Fitting a minibinder to a bacterial hydrolase

How does a small protein hold on to a surface that is partly oily and partly polar? This site on bacterial gamma-glutamyl-gamma-aminobutyrate hydrolase mixes alanines and leucines with serines along its helices, and charged loops lie alongside. A binder has to cover the nonpolar groups while compensating any polar group it cuts off from water.

Target sequence: MEKIKPVIGLTAYPSGEGHGYHTPREYLEAVVRAGGVPVLLPPMGADMVSAWLSRLDGLVLIGGGDIDPELHGEDMHETIYSLNPVRDDTELSLTRAALALGMPILAICRGLQLVNVACGGSLHLHLPEVVGEEVLHRSASRTPTVHAVNVAPDSLLAATMGSTRVMTSSWHHQAVNQLGDHLQAVGWAEDGTVEAIASSSAQFLLAVQWHPELTAGTDGTQQALFDGLVQAAQKVEV

Starting binder, 68 residues: SPSPREQRRANSQETARIQNEVILELHLRGLAGDRFAARKARRFNANLQELFPEDGARLAARLEELSQ

A model of the two together, with the target as the first chain:
């Protein structure tokens, strides 16, 4: 049996004034390097989710703005930004259904948060108010910063990366608070922030709070997350 | 506005509908000769039955009817 390249759906940023729906190129390039065929999934409503999932072999949930706090039982916070109700509705429907089907998932930053909320969990609304600033999870000017993450040795994440300690590109101000059903934490920053979560089931789920796409082009440990997704999504076995 | 319990029920109902639609579509492609779709339908259906046995039993009955 010949191997056929798996089709990998990637979520997209919503359309705005003067620009269309888009996915940052680093995500697309990492999927292509891994041997997958990327397809962009514009957040235009949940009506498309079943048609997408019947055609996809794997899913990348990309970064983005904050999820509406009401969707995880929290009040509004002044630091919340870039709320988009149509994106939240589309991507939570997609995430819930992909989890229920057992589709392979790589969930990045907002994507990890979507997985947690889809499973009934909650988020810290503004991380500095919880853990202080001894570890910066983004710079003072709101650009990426670097910090270490320790990973549980027995996790799929550690096996996939080939390491239990990684230096990460970090660009977030929210993080997991209460874990959702059937999830467990498998990675932490030095300040105790949950930086990776895993499924309790046999589903292939890699969910990380940092941005592996930003360095995957030059760091094989970060590229390995995309390689693992594409391998799990393979259509044909010998 | 719906209570948290009502919202969880609505979310579960939507998810189940989407799962059924996906598995049904893949099953029908399998009957039409697409063996990769047939294999994926079996894998997704097995996952459904493991996690949600009552929903899985209903879908299995529906798929059996369509296979005749």
């Amino acid at each position: 049996m010949e191997k056929i390249k798996p089709v990998i759906g990637l979520t997209a940023y919503p359309s705005g004034e003067g620009h269309g729906y888009h996915t940052p190129r680093e995500y697309l390039e990492a999927v292509v390097r891994a041997g997958g065929v990327p397809v962009l999934l514009p957040p235009m409503g949940a009506d498309m989710v079943s048609a997408w999932l019947s055609r996809l072999d794997g899913l990348v949930l990309i970064g983005g703005g904050d999820i509406d706090p009401e969707l995880h039982g929290e009040d509004m916070h002044e630091t919340i930004y870039s709320l988009n109700p149509v994106r939240d509705d589309t991507e939570l429907s997609l995430t819930r259904a992909a989890l229920a089907l057992g589709m392979p998932i790589l969930a990045i930053c907002r994507g990890l948060q979507l997985v947690n909320v889809a499973c009934g969990g909650s988020l810290h609304l503004h991380l500095p108010e919880v853990v202080g600033e001894e570890v910066l999870h983004r710079s003072a000017s709101r650009t990426p910063t670097v910090h270490a993450v320790n990973v549980a040795p027995d996790s799929l994440l550690a096996a996939t990366m080939g390491s239990t300690r990684v230096m990460t590109s970090s660009w977030h101000h929210q993080a997991v608070n209460q874990l959702g059903d059937h999830l467990q934490a498998v990675g932490w920053a030095e300040d105790g922030t949950v930086e990776a979560i895993a499924s309790s089931s046999a589903q292939f789920l890699l969910a990380v709070q940092w941005h592996p796409e930003l360095t995957a082009g030059t760091d094989g440990t970060q590229q390995a997350l995309f390689d693992g997704l594409v391998q799990a999504a393979q259509k044909v076995e010998v | 506005s719906p209570s948290p319990r009502e919202q969880r029920r609505a979310n579960s109902q939507e998810t189940a509908r989407i799962q059924n639609e996906v598995i049904l579509e893949l099953h029908l492609r399998g009957l039409a000769g697409d063996r990769f779709a047939a294999r994926k339908a079996r894998r997704f259906n097995a996952n459904l039955q493991e996690l949600f046995p009552e929903d899985g039993a209903r879908l299995a009955a529906r798929l059996e009817e369509l296979s005749q």

All structures here, and all verdicts on whether an edit strengthens, weakens or preserves binding, are computed rather than measured. Each mutant is made from the best design so far and compared with it.

Is the binder edit S67->A affinity-enhancing, affinity-reducing or affinity-neutral?

Result: Strongly affinity-reducing, by prediction. Neither side chain at this position in the binder's third helix keeps in contact with the target. Binder E14 loses its hydrogen bond to target S93, but the contacts do not explain how the edit causes this.

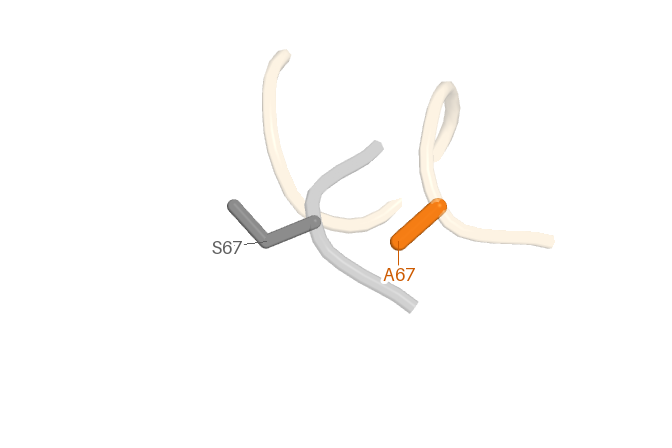
S67->A, with the old binder laid onto the new pose, the old side chain gray and the new orange; target residues, blue in close-ups, are too distant to appear here. The close-ups each come from a single predicted structure, whose polar contacts are dashed; the description keeps to bonds found in a majority of the models.

Should the F52->K mutant bind worse than the best design so far?

Result: Yes, it is predicted to bind far worse. Binder F52 lies in a loop and has no lasting target contact, yet with lysine the complex cannot be modelled reliably. The aromatic ring may support the binder's own fold.

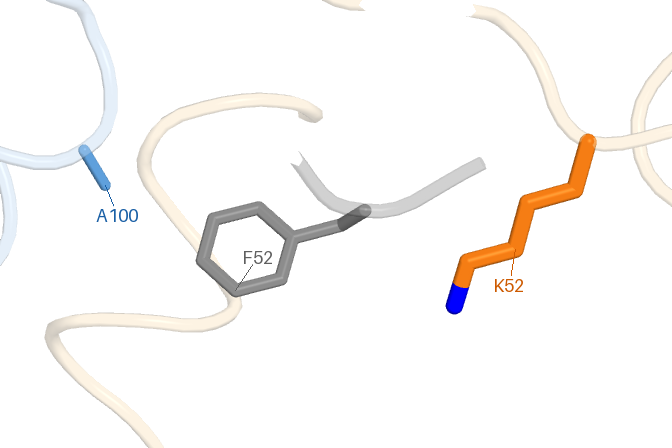
F52->K laid onto the earlier pose, with target A100.

If E25->D/L26->V were made, would binding suffer?

Result: Yes, predicted binding suffers badly. Both original residues lean from the binder's first helix onto target S54, and the mutant has no dependable placement. Aspartate and valine are shorter and less suited to helices, so either could be responsible.

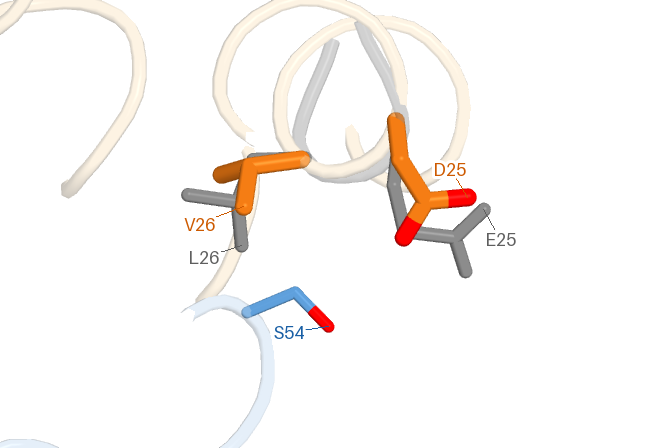
E25->D/L26->V laid onto the earlier pose, with target S54.

Does E14->F give a better, worse or equivalent binder?

Result: A much worse predicted binder. This first-helix glutamate hydrogen-bonds to target S93. Phenylalanine rests against target A46 and S93 but cannot make that bond, while binder T15 loses touch with target R96, and binder I18 with target V49. The ring's packing seems a poor exchange.

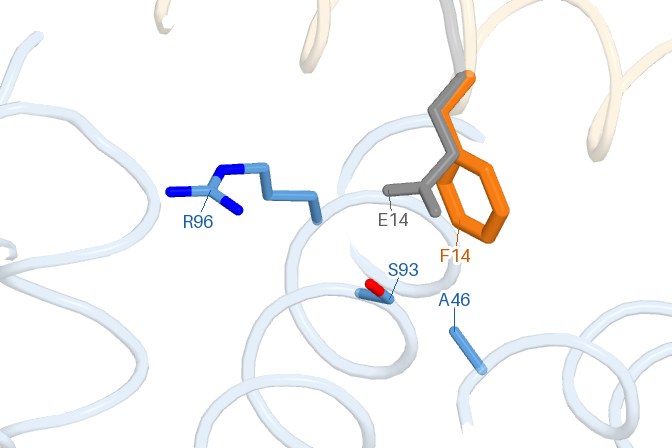
E14->F with target A46, S93 and R96.

Does N11->D/F44->V compromise binding?

Result: Yes, computed binding is severely compromised. Binder N11, in the first helix, lies against target R96, while binder F44, in the second, covers target L101 and M103. The mutant's position is uncertain. Valine may be too short for that nonpolar patch, though this pair alone cannot assign blame.

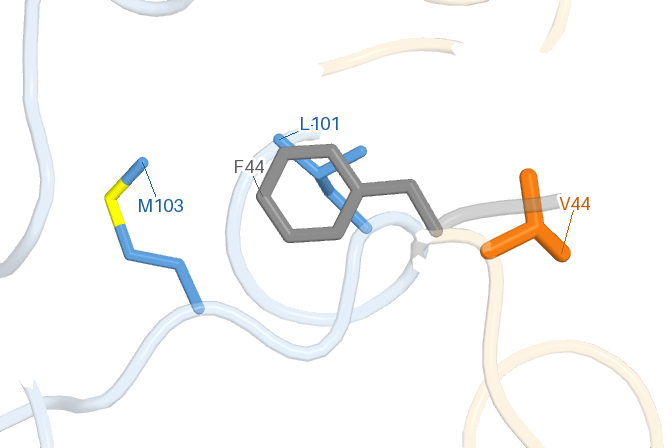
F44->V with target L101 and M103.

Would you class I18->V/E21->H as enhancing, reducing or preserving affinity?

Result: It sharply reduces predicted affinity. On the binder's first helix, I18 nestles among target V49, S50 and A97, and binder E21 hydrogen-bonds to target S50. No trustworthy complex emerges after the edits. Valine may underfill the space, but histidine's effect cannot be separated out.

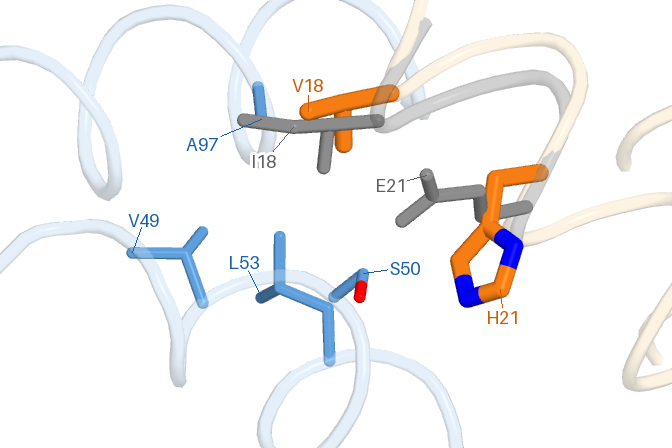
I18->V/E21->H laid onto the earlier pose, with target V49, S50, L53 and A97.

Should we expect L26->Y/K40->R to bind worse than the best design so far?

Result: Yes, far worse in the prediction. Tyrosine keeps leucine's contact with target S54 and adds hydrogen bonds to the backbone of target L53 and S54. On the second helix, arginine keeps lysine's salt bridge to target D57 but loses its bond to the target L56 backbone. Binder R29 also loses its bond to the target S54 side chain. New hydrogen bonds need not repay those given up.

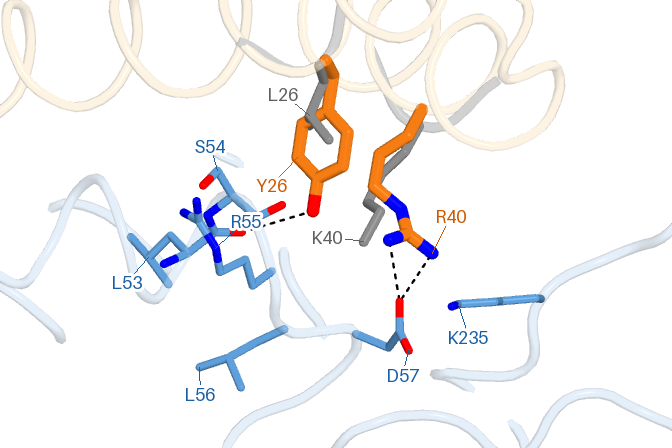
L26->Y/K40->R with target L53, S54, L56 and D57.

Would binding suffer with V22->L?

Result: Yes, modelled binding falls steeply. Binder V22, on the first helix, fits between target S50, L53, S54 and L101. Leucine is also nonpolar, yet it leaves the binder without a convincing placement, suggesting that shape matters here.

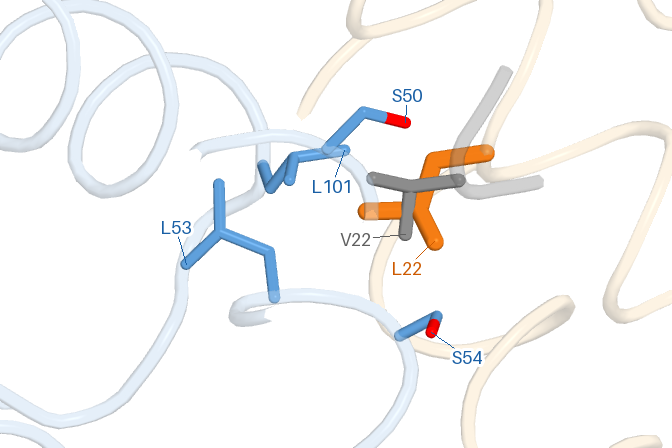
V22->L with target S50, L53, S54 and L101.

Is E25->P/R35->K a better binder, a worse one or equivalent?

Result: Much worse, as computed. Proline gives up glutamate's contact with target S54, while neither residue at binder position 35, in the second helix, steadily engages the target. The binder shifts, gaining contacts at target L101 and G102 and losing those at S93 and R96. Proline lacks the backbone hydrogen that a helix uses for bonding, so distortion is plausible.

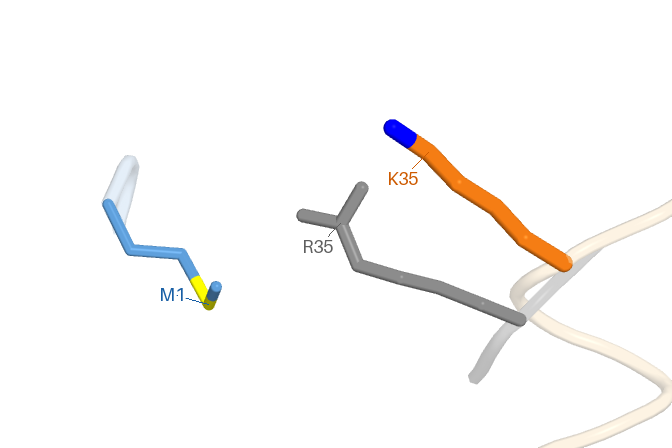
R35->K with target M1.

Can you tell whether N11->D alone compromises binding?

Result: Predicted binding is intact, at about the same level. Aspartate stays against target R96 and adds a salt bridge, perhaps offset by the cost of shedding water. The edit is not kept, but it points to F44->V as the likely problem in the earlier pair.

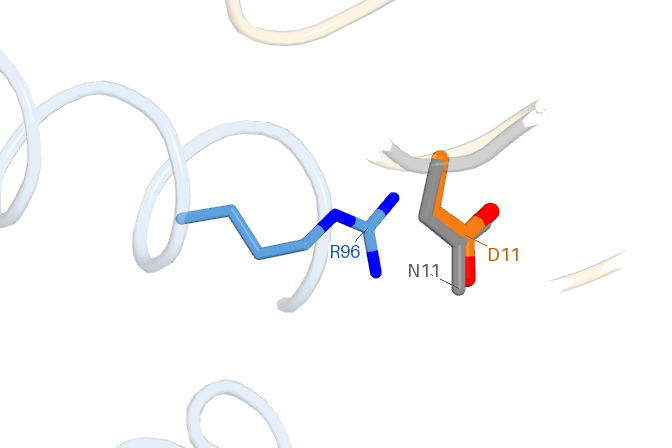
N11->D with target R96.

Is N47->M affinity-enhancing, affinity-reducing or affinity-neutral?

Result: Affinity-neutral, by prediction. This second-helix asparagine hydrogen-bonds to the backbone of target A100 and L101, whereas methionine only grazes them and G102. Those bonds appear dispensable, and the starting binder remains the best design so far.

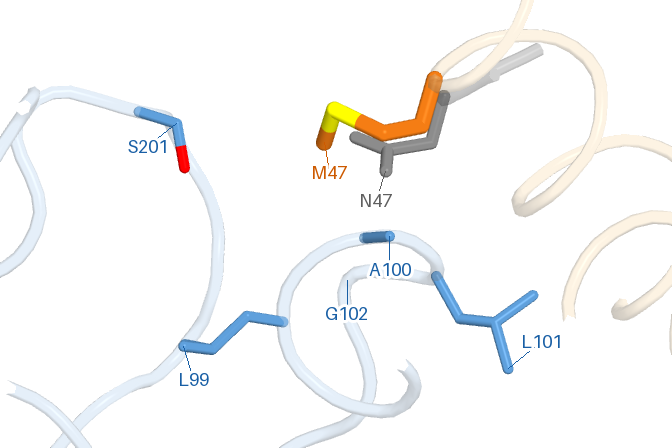
N47->M with target A100, L101 and G102.

Is T15->D/I18->W likely to bind worse than the best design so far?

Result: Yes, it is expected to bind far worse. Binder T15, on the first helix, touches target R96, and binder I18 fills the space by target V49, S50 and A97. The mutant cannot be placed with confidence. Tryptophan may be too bulky, though aspartate could contribute.

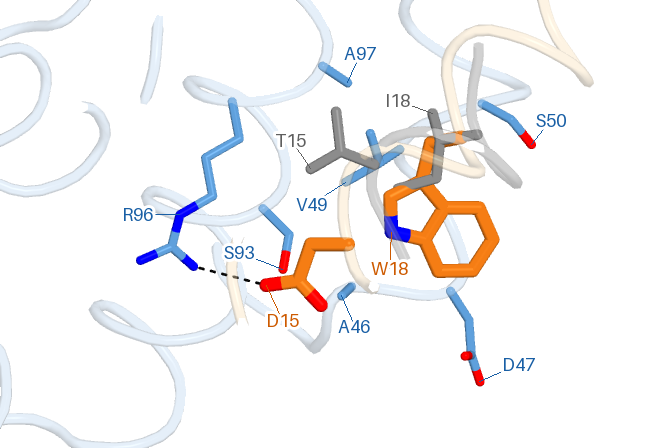
T15->D/I18->W with target V49, S50, R96 and A97.

If Q19->F/V22->Q were made, would binding weaken?

Result: Yes, the predicted loss is large. Binder Q19, on the first helix, lies over target A100 and L101 and bonds to the A100 backbone. The mutant's contacts are too uncertain to read. Putting a polar amide in valine's snug space could be costly, but neither edit is tested alone.

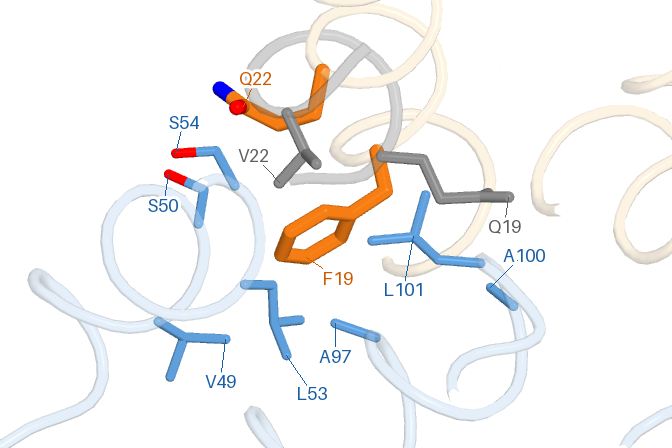
Q19->F/V22->Q with target S50, L53, S54, A100 and L101.

How would you evaluate E21->K/R39->A: better, worse or equivalent?

Result: A better predicted binder, and both edits are carried forward. Lysine still rests on target S50, without glutamate's hydrogen bond. In the second helix, binder R39 has no steady partner, whereas alanine meets target V236, and binder F36 now reaches target E237. The small side chain may let this target loop approach, although the credit belongs to the pair.

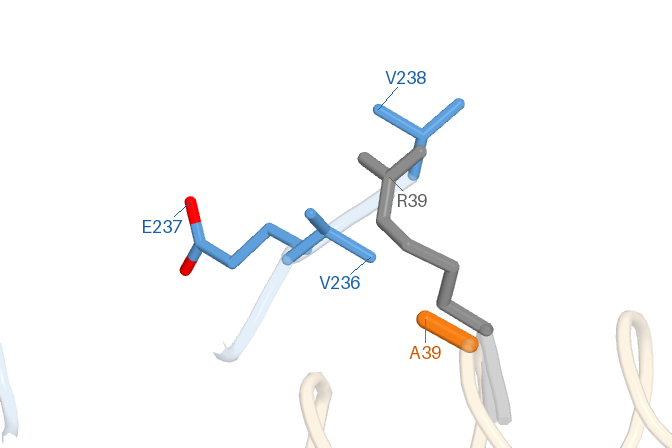
R39->A with target V236, E237 and V238.

Is binding compromised by V22->I/F44->W?

Result: Yes, heavily, in the prediction. Both larger residues keep their predecessors' target partners. However, binder R29 loses its hydrogen bond to the target S54 side chain, and binder N47 its bond to the target A100 backbone. Extra bulk at either position may wedge the surfaces apart.

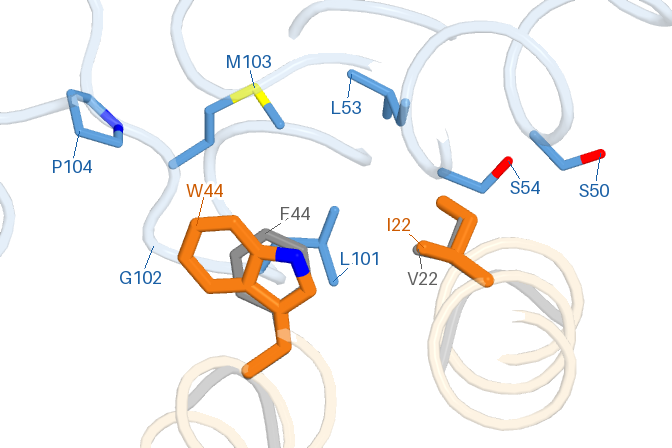
V22->I/F44->W with target S50, L53, S54, L101 and M103.

Does Q19->M enhance affinity, reduce it or leave it unchanged?

Result: It greatly enhances predicted affinity and is kept. Methionine gives up the hydrogen bond to the target A100 backbone but still covers A100 and L101, and binder L51 now joins it on target A100. Contacts lapse between binder T15, I23 and F44 and target R96, L101 and M103, respectively. A flexible nonpolar chain probably suits this alanine and leucine patch better than an amide, which is costly to bury.

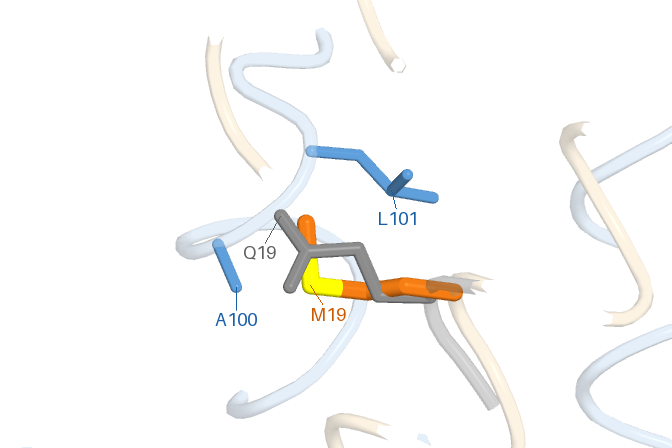
Q19->M with target A100 and L101.

Should R35->H/A39->I bind worse than the best design so far?

Result: Yes, computed binding is far worse. In the best design so far, binder R35 now forms a salt bridge with target E237, and binder A39 sits against target E237 and V238. The mutant has no reliable arrangement. Histidine, mostly uncharged, may forfeit the bridge, and isoleucine may crowd the loop.

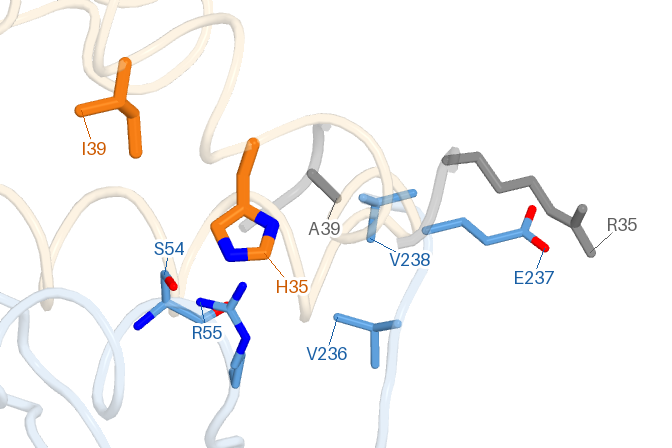
R35->H/A39->I laid onto the earlier pose, with target V236, E237 and V238.

Would binding suffer if N11->E/L51->I were made?

Result: No, it is predicted to hold steady. Glutamate keeps asparagine's contact with target R96 and adds a salt bridge, while isoleucine, on the second helix, touches target A100 as leucine does. Neither edit is kept.

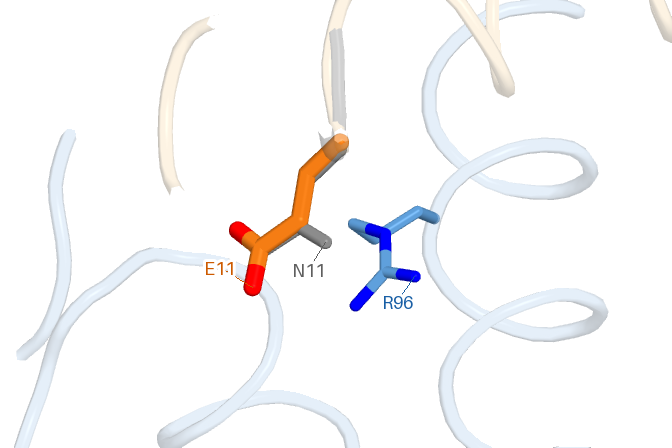
N11->E with target R96.

The best design overall carries Q19->M/E21->K/R39->A and is predicted to bind far better than the start, with a confidently modelled interface.

Final sequence: SPSPREQRRANSQETARIMNKVILELHLRGLAGDRFAAAKARRFNANLQELFPEDGARLAARLEELSQ

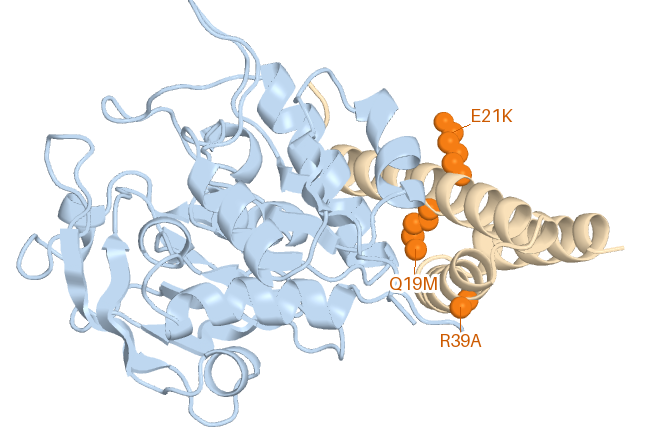
The final complex, with the target pale blue, the binder pale orange and the side chains that differ from the start as orange spheres.

So what does this target want? The predictions favor a closely fitted nonpolar center on the binder's first helix: methionine at 19 over target A100 and L101, valine at 22 beside target L53, and probably isoleucine at 18. Binder F44 appears to support that center from the second helix.

Around it, the favored design keeps polar links from binder E14 to target S93 and R96, binder R29 to target S54, binder K40 to target D57 and binder R35 to target E237. It combines lysine at binder position 21 with a small alanine at 39, against the target's terminal loop. Binder positions 11, 47 and 51 seem more forgiving.

The predictions argue against enlarging binder V22, putting a ring in place of E14 and, less certainly, resizing I18 or F44, enlarging A39 or introducing proline mid-helix. They also favor leaving binder F52 and S67 alone, even though neither steadily touches the target.